Fitting a helical minibinder to an Aha1-like domain

A surface rich in aromatic and methionine side chains, with charged groups at its margins, poses a double problem: a partner must displace water from the nonpolar atoms without stranding the polar ones. Here that surface belonged to an Activator of Hsp90 ATPase homologue 1/2-like C-terminal domain-containing protein from Pseudomonadota, and the partner was a three-helix minibinder of 65 residues. All structures and binding effects described here were computed, and none is an experimental observation.

Target sequence: MSAAIFELSVTCHVAAPREIAWKVWTDLKDQWFCPKPWRAEVIEEDLRSGGRSAVRMFGPDGEDTGPMEGVFLEVVPGEKVVTTDAYASGWIPQTPFMTAIWSFADEGEGTRFTATARHWDAEAMERHKEMGFHPGWDQMAEQFKALCEASAASA

Starting binder: GISLWQVMGAIGFVNEFVKEVDLDDENAEEKFVEKFKELFGPFIGDEEDYENLEALALRALRRKR

Modelled complex:
């Protein structure tokens, strides 16, 4: 109770079982993670505490971000993933933007998917909100939902 | 270098900006650059990294016309 929490989140119902949502999150991230027409390349996704999280993004005009590094802090299969960009793999410090918390809970016959950006202070949180957190993360969540539901229909 | 989340934020900002500012306004890009620096500057200390993210965002803005 001594620390305030500064976070932004999106949540949606995914009409697919949690196991499918988990598999889409872990195996198909390149298909939902970026707002189209941007695309993601997952360089590494070592799903364990301290494991490397590395993604690259390509834009429609040949933009290339290069590897963007983070680490997994917590991985509970089918339930929760926590990542941060405060470190690269090997616990190498870097200037942080946020800690991401991803959760998957049963909701009826589907899944309640929640994606959370947790920030170090209120100013950082408000800036992220002004940057368009909700429109951007709503689009990501809708792409994730659609892919999960399409995947469930094919199963 | 610039982070995944900074790029995601830049794309999101362009999408919000076009809802509030008429892109036919002769001052639209100046307003964009000023607000972009206010929001993204504190997260990106390296001047070259900032300029690269801003250029990416401006290209995305111009696609909205």
């Amino acid at each position: 109770m001594s620390a305030a929490i500064f976070e932004l989140s999106v949540t949606c119902h995914v009409a697919a079982p949690r196991e499918i949502a988990w598999k889409v999150w872990t195996d198909l991230k390149d298909q939902w993670f970026c707002p189209k027409p941007w695309r993601a390349e997952v360089i590494e996704e070592d799903l364990r505490s301290g494991g490397r999280s590395a993604v690259r993004m390509f834009g429609p005009d040949g933009e290339d971000t290069g590897p963007m590094e983070g680490v997994f802090l917590e991985v509970v299969p089918g339930e929760k993933v926590v990542t941060t960009d405060a470190y690269a793999s090997g616990w190498i410090p870097q200037t942080p933007f946020m800690t991401a918390i991803w959760s998957f809970a049963d909701e009826g016959e589907g899944t309640r998917f929640t994606a959370t950006a947790r920030h170090w202070d209120a100013e950082a949180m408000e800036r992220h909100k002004e940057m368009g957190f909700h429109p951007g993360w709503d689009q990501m969540a809708e792409q994730f939902k659609a892919l999960c539901e399409a995947s469930a229909a094919s199963a | 270098g610039i982070s995944l989340w900074q790029v995601m934020g830049a794309i999101g900002f362009v999408n919000e900006f076009v809802k509030e500012v008429d892109l036919d306004d002769e001052n639209a890009e100046e307003k964009f650059v000023e607000k972009f620096k206010e929001l993204f500057g504190p997260f990106i200390g390296d001047e070259e990294d900032y300029e690269n993210l801003e250029a990416l965002a401006l290209r995305a803005l111009r696609r909205k016309r």

Initially, the binder's first helix laid L4, W5, V7, M8 and I11 against a patch that included target F33, W38, M57 and W137. Helix 2 covered target R127 and M131, while helix 3 offered arginines to target D61 and E63. Each candidate was made by changing the incumbent, the best binder up to that point.

1. A60E raised predicted affinity. The alanine in helix 3 had made no lasting contact, whereas the glutamate lay against target W38 and hydrogen-bonded to it. Pairing a carboxylate with the indole plausibly outweighed repulsion from nearby target E63. This candidate became the incumbent.

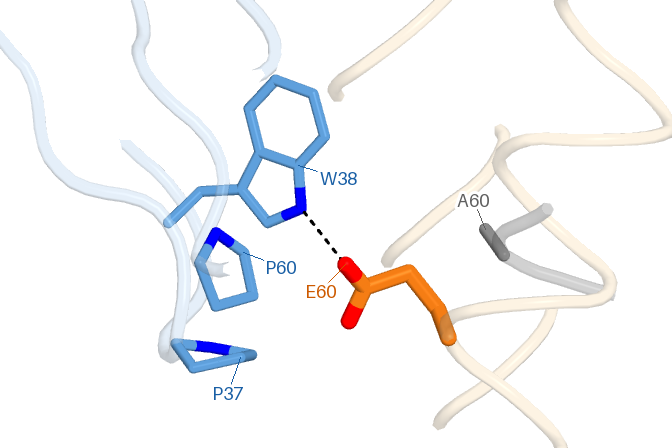
A60E is shown with the old side chain in gray, the new one in orange, and target P37, W38 and P60 in blue. Here and below, any dashes link polar atoms that lie close in one sampled model; the text counts only contacts that most of the models share.

2. With M8L, predicted affinity was much higher, and the change was kept. Methionine had touched target F33, P35, G136 and M140; the shorter, branched leucine met F33 and M57. The binder also shifted, bringing its S3 and W5 against target D85, with a hydrogen bond from S3, while giving up some packing elsewhere. The benefit may have come from this reseating more than from leucine's own contacts.

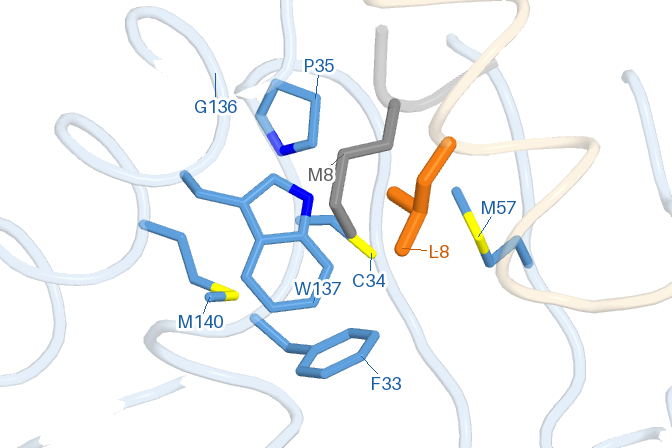
M8L is shown with target F33, P35, M57, G136 and M140.

3. Q6W, K35T, F40M and R63Y together were predicted to be severely damaging, and were discarded. In the incumbent, Q6 and F40 had rested on target F97 and M131, respectively, while K35 formed a salt bridge with target E130, and R63 with target D61 and E63. Removing those ion pairs may have contributed, but the candidate could not be placed reliably on the target, and no single change could be blamed.

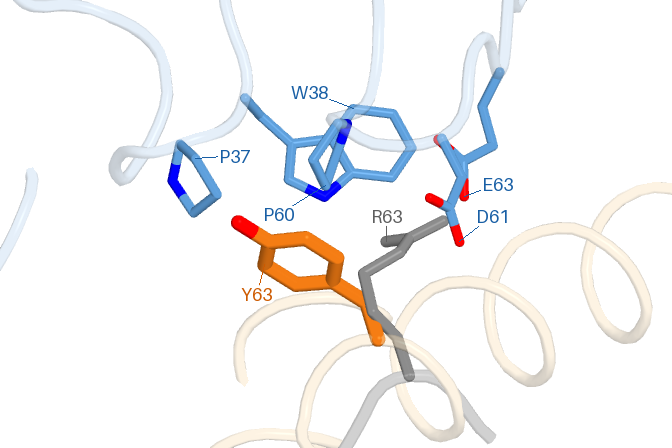
R63Y is shown near target P60, D61 and E63.

4. The pair L4A and W5F was predicted to be advantageous and passed into the incumbent. Alanine kept target F33 and M68 but released V55 and M57. Phenylalanine retained the tryptophan's nonpolar partners, target F33, F97, M98, A100, W102 and W137, losing only D85. Binder L8 now reached target C34, suggesting that the helix had settled differently, although the two changes were not separated.

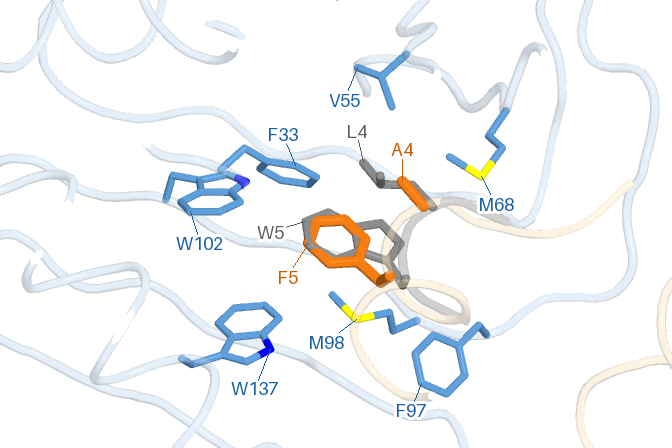
W5F and L4A appear among target F33, M68, F97, W102 and W137.

5. G9A left predicted affinity essentially unchanged. Glycine had only grazed target M131, and the added methyl group lay against target F97. This small contact brought no evident benefit, so glycine stayed.

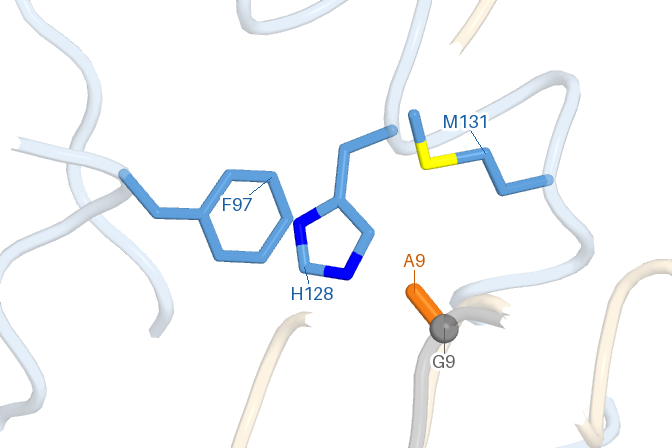
G9A is shown beside target F97, H128 and M131.

6. K64R was predicted to be tolerated, but was not adopted. Neither residue engaged the target persistently from the end of helix 3. Nearby, binder E60 and R63 gained packing while R63 lost its salt bridges, effects that may have cancelled.

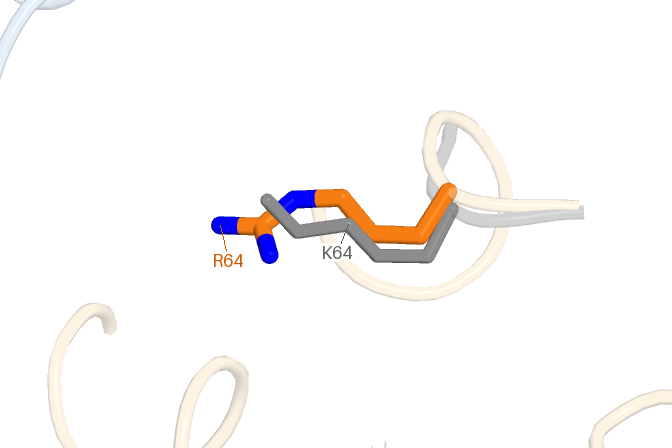
K64R is shown with no target residue close enough to draw.

7. Combining I11L, G12F, V33S and G45P gave higher predicted affinity, and all four were carried forward. L11 added target P35 to the isoleucine's contact with W38. Where glycine had skimmed target M131, F12 spread over target P35, G136 and W137, and in the binder's loop P45 firmed up a marginal contact with target T95. Position 33 stayed out of the interface. Greater burial of nonpolar surface was a reasonable explanation, though no one change could claim it.

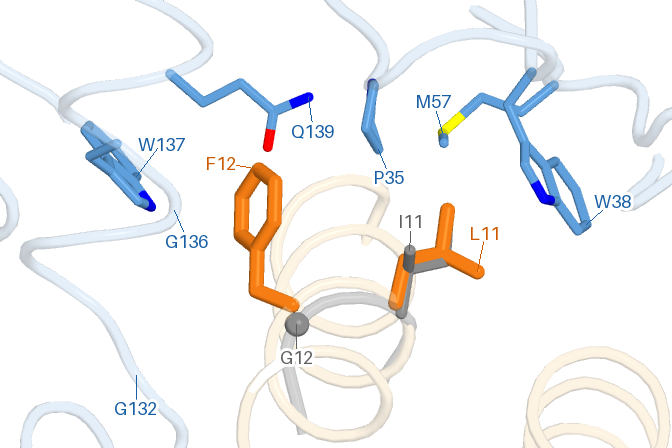
G12F and I11L appear with target P35, W38, G136 and W137.

8. The reversal L8M made no appreciable difference to predicted affinity. Methionine kept the leucine's contacts with target F33, C34 and M57 and added P35. Leucine was retained, but its earlier advantage apparently depended on surroundings that had since changed.

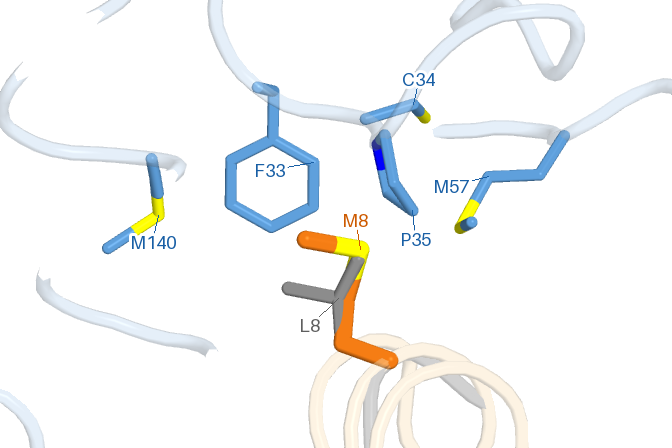
L8M is shown against target F33, C34, P35 and M57.

9. A candidate bearing A4P, L8M, K37R and E51K matched the incumbent in predicted affinity without replacing it. Proline, often acceptable at the start of a helix, added target V55, and M8 again reached target P35. Binder positions 37 and 51 had no stable partners on the target, which probably explained why even a charge reversal was accommodated.

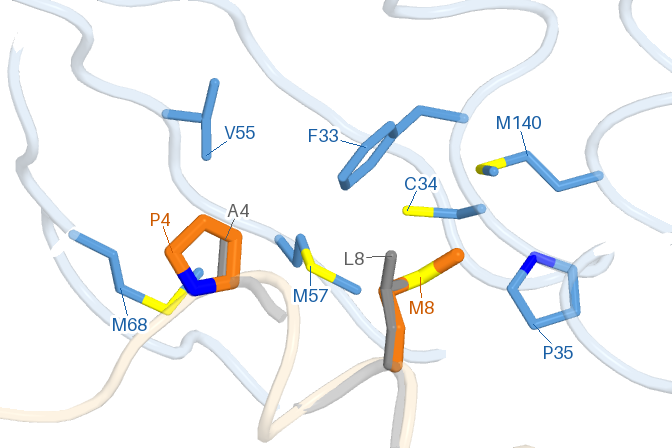
L8M and A4P appear with target F33, P35, V55, M57 and M68.

10. I2R with E38L was predicted to be neutral and was set aside. Like the isoleucine, R2 only brushed the target around M68. L38 removed a negative charge near target E130 and kept the hydrogen bond to target R127, which used the binder's backbone and so did not require glutamate.

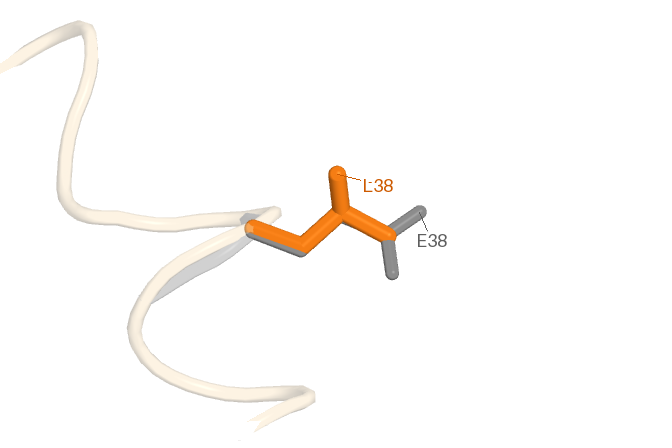
E38L is shown without target residues, none being near enough to draw.

11. Predicted affinity held level when L8M was paired with L11I, and the incumbent stood. M8 exchanged target C34 for P35, while I11 covered target P35 and W38 as leucine had. Aliphatic side chains of similar volume seemed interchangeable here.

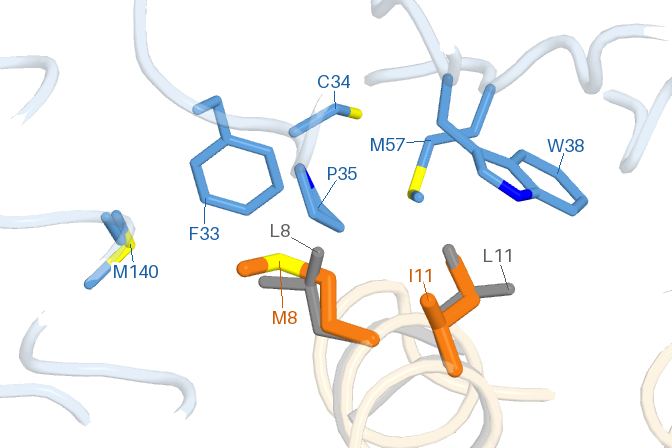
L8M and L11I are shown with target F33, P35, W38 and M57.

12. E16L was predicted to be tolerated, with no gain. Glutamate had leaned on target P135, whereas leucine made only glancing contact with target E130, M131 and G132. The more hydrophobic side chain apparently found little to bury itself against, and E16 remained.

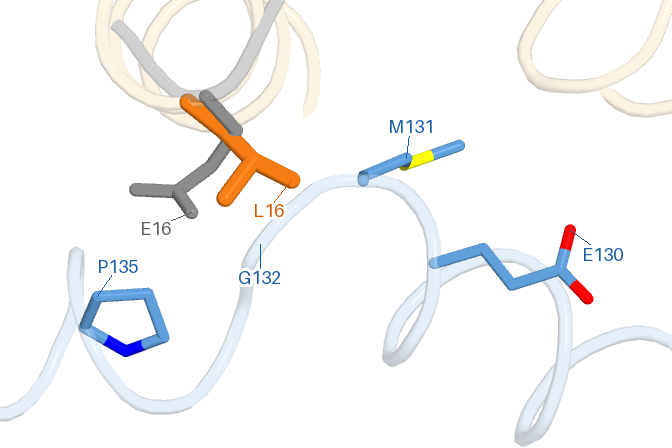
E16L appears beside target E130, M131, G132 and P135.

13. Together, F5W and L8T left predicted affinity about where it was, and neither was kept. Tryptophan occupied the same aromatic pocket, though without touching target W102. Threonine held target F33 and M57, perhaps through its methyl group, but lost C34.

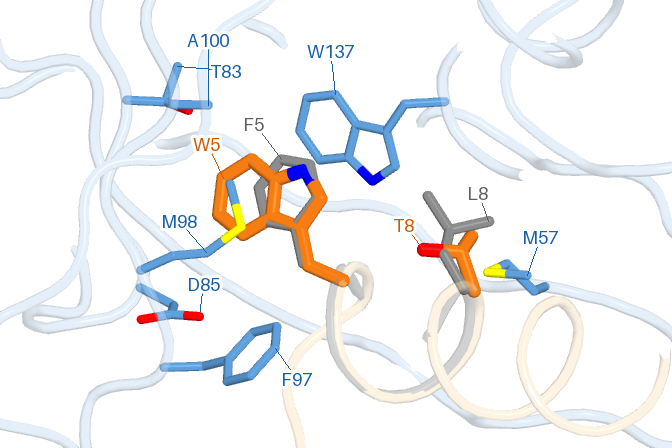
F5W and L8T are shown with target M57, F97, M98, A100 and W137.

14. I2V had no clear effect on predicted affinity. Both side chains merely grazed target M68, so trimming one carbon presumably altered little buried surface. The incumbent kept isoleucine.

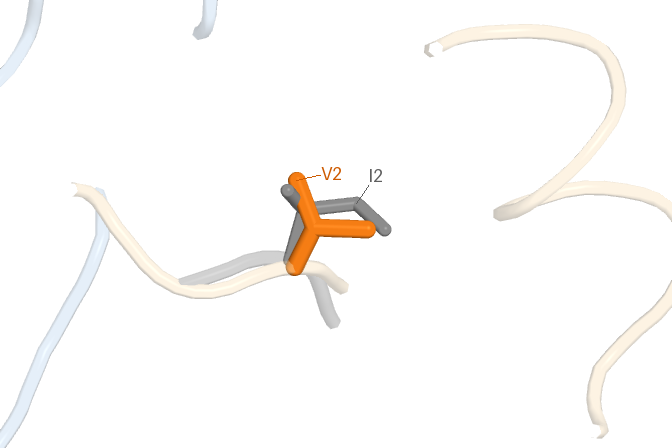
I2V is shown with no target residue within drawing range.

15. V7A was predicted to be tolerated, though it did not displace valine. Alanine still touched target M57 and M68 but no longer T65. Among other adjustments, binder I2 settled onto target M68, which may have compensated.

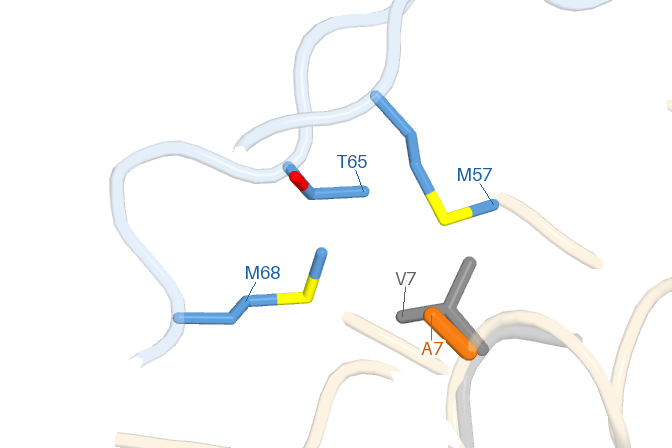
V7A appears with target M57, T65 and M68.

16. For Q6K, predicted affinity was about the same. Lysine preserved the contact with target F97 and donated a hydrogen bond to the backbone of target T95. Such a bond must compete with water, possibly explaining the lack of benefit. Glutamine was retained.

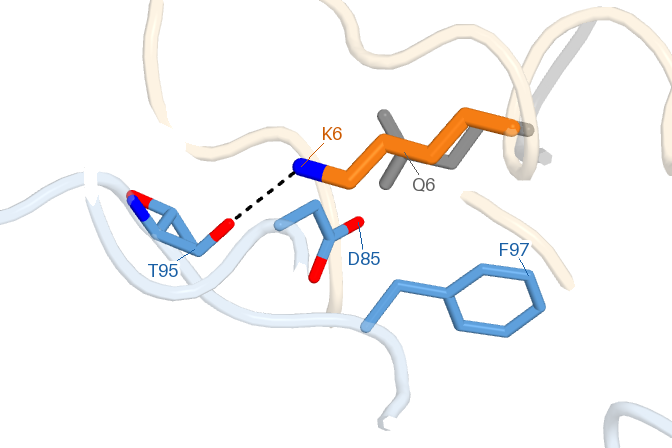
Q6K is shown near target D85, T95 and F97.

17. L11I on its own was predicted to be neutral, and leucine stayed. Isoleucine kept target W38 but lost P35, suggesting that this particular contact was dispensable and that I11L alone was unlikely to explain the gain in candidate 7.

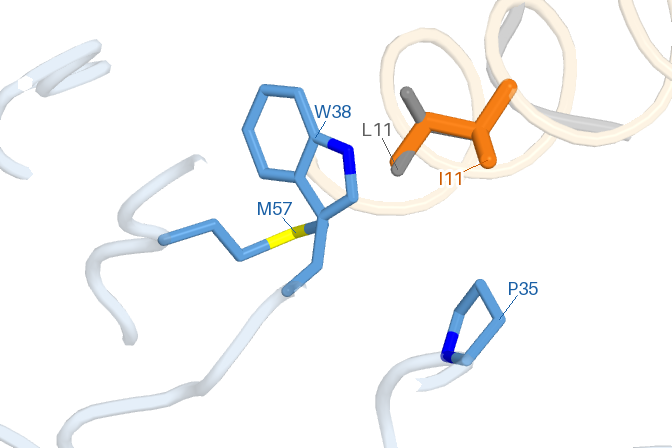
L11I is shown beside target P35, W38 and M57.

18. L8F, L11M, P45S and R63L jointly lowered predicted affinity and were rejected. F8 gained target P35 as M11 lost it, S45 hydrogen-bonded to target T95, and binder L56 moved off target W38. L63 lay against target P60 and D61 but could not reproduce the arginine's salt bridges to D61 and E63. Lost charge pairing, a looser loop or excess bulk at position 8 could each have contributed.

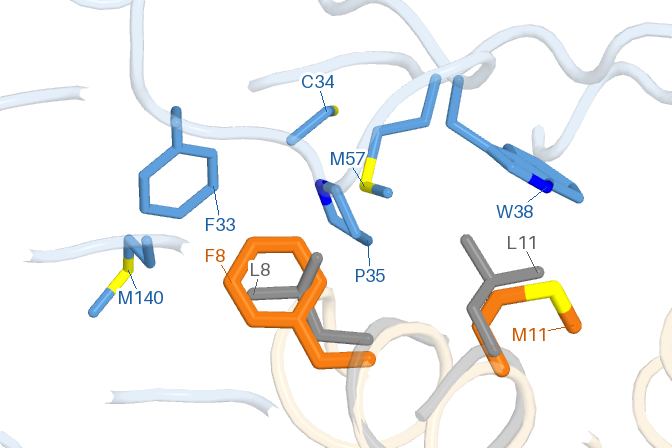
L8F and L11M appear among target F33, C34, P35, W38 and M57.

19. The set A4F, F5W, L8M and F12N was predicted to be tolerated, leaving the incumbent in place. F4 added target V55 and M57, W5 traded target A100 for M140, and M8 traded target F33 for P35. N12 touched only target G136, giving up P35 and W137. Extra packing at position 4 may have offset the loss at position 12.

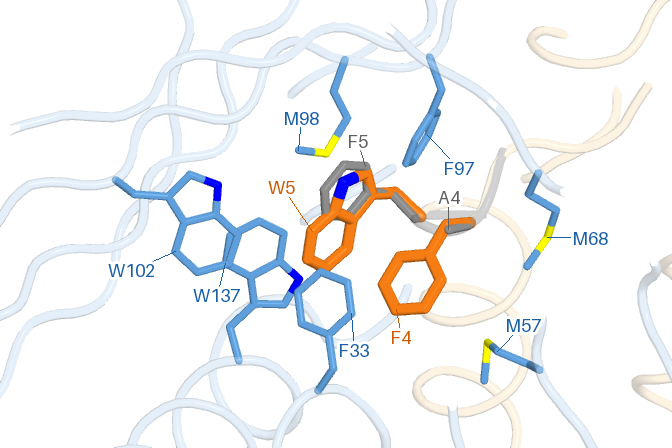
F5W and A4F are shown with target F33, M57, M68, F97 and W137.

The best design overall was candidate 7, which carried L4A, W5F, M8L, I11L, G12F, V33S, G45P and A60E. Its predicted affinity was much higher than that of the starting binder, and its interface was modelled with confidence.

Final binder: GISAFQVLGALFFVNEFVKEVDLDDENAEEKFSEKFKELFGPFIPDEEDYENLEALALRELRRKR

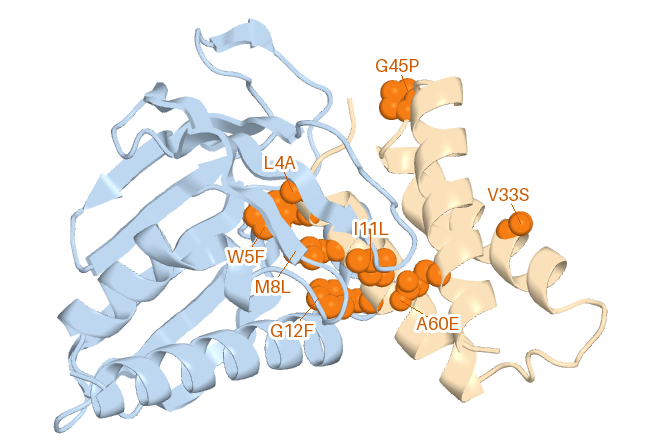
The final complex is shown with the target in pale blue, the binder in pale orange, and side chains that differ from the start as orange spheres.

The predictions favored a nonpolar face on helix 1, with an aromatic residue at binder position 5 in the pocket around target F33, F97, M98 and W137. Leucine or methionine suited position 8 in the final setting, and leucine or isoleucine suited position 11, against target W38. Position 4 accepted small and large nonpolar residues, and position 7 accepted valine or alanine. Binder F12 and P45 were favored as part of a group, while L39, F40 and F43 supplied hydrophobic cover for target M131.

At the margins, the models favored glutamate at binder position 60 as a hydrogen-bond partner for target W38. The best design also set K35, R59 and R63 against the target's acidic residues. Both candidates with lower predicted affinity had replaced R63 with an uncharged residue, among other changes, so the predictions argued for avoiding those combinations and keeping that charge, although candidate 6 lost its salt bridges without penalty. Adding a minor contact or exchanging similar side chains at the periphery generally brought no predicted gain.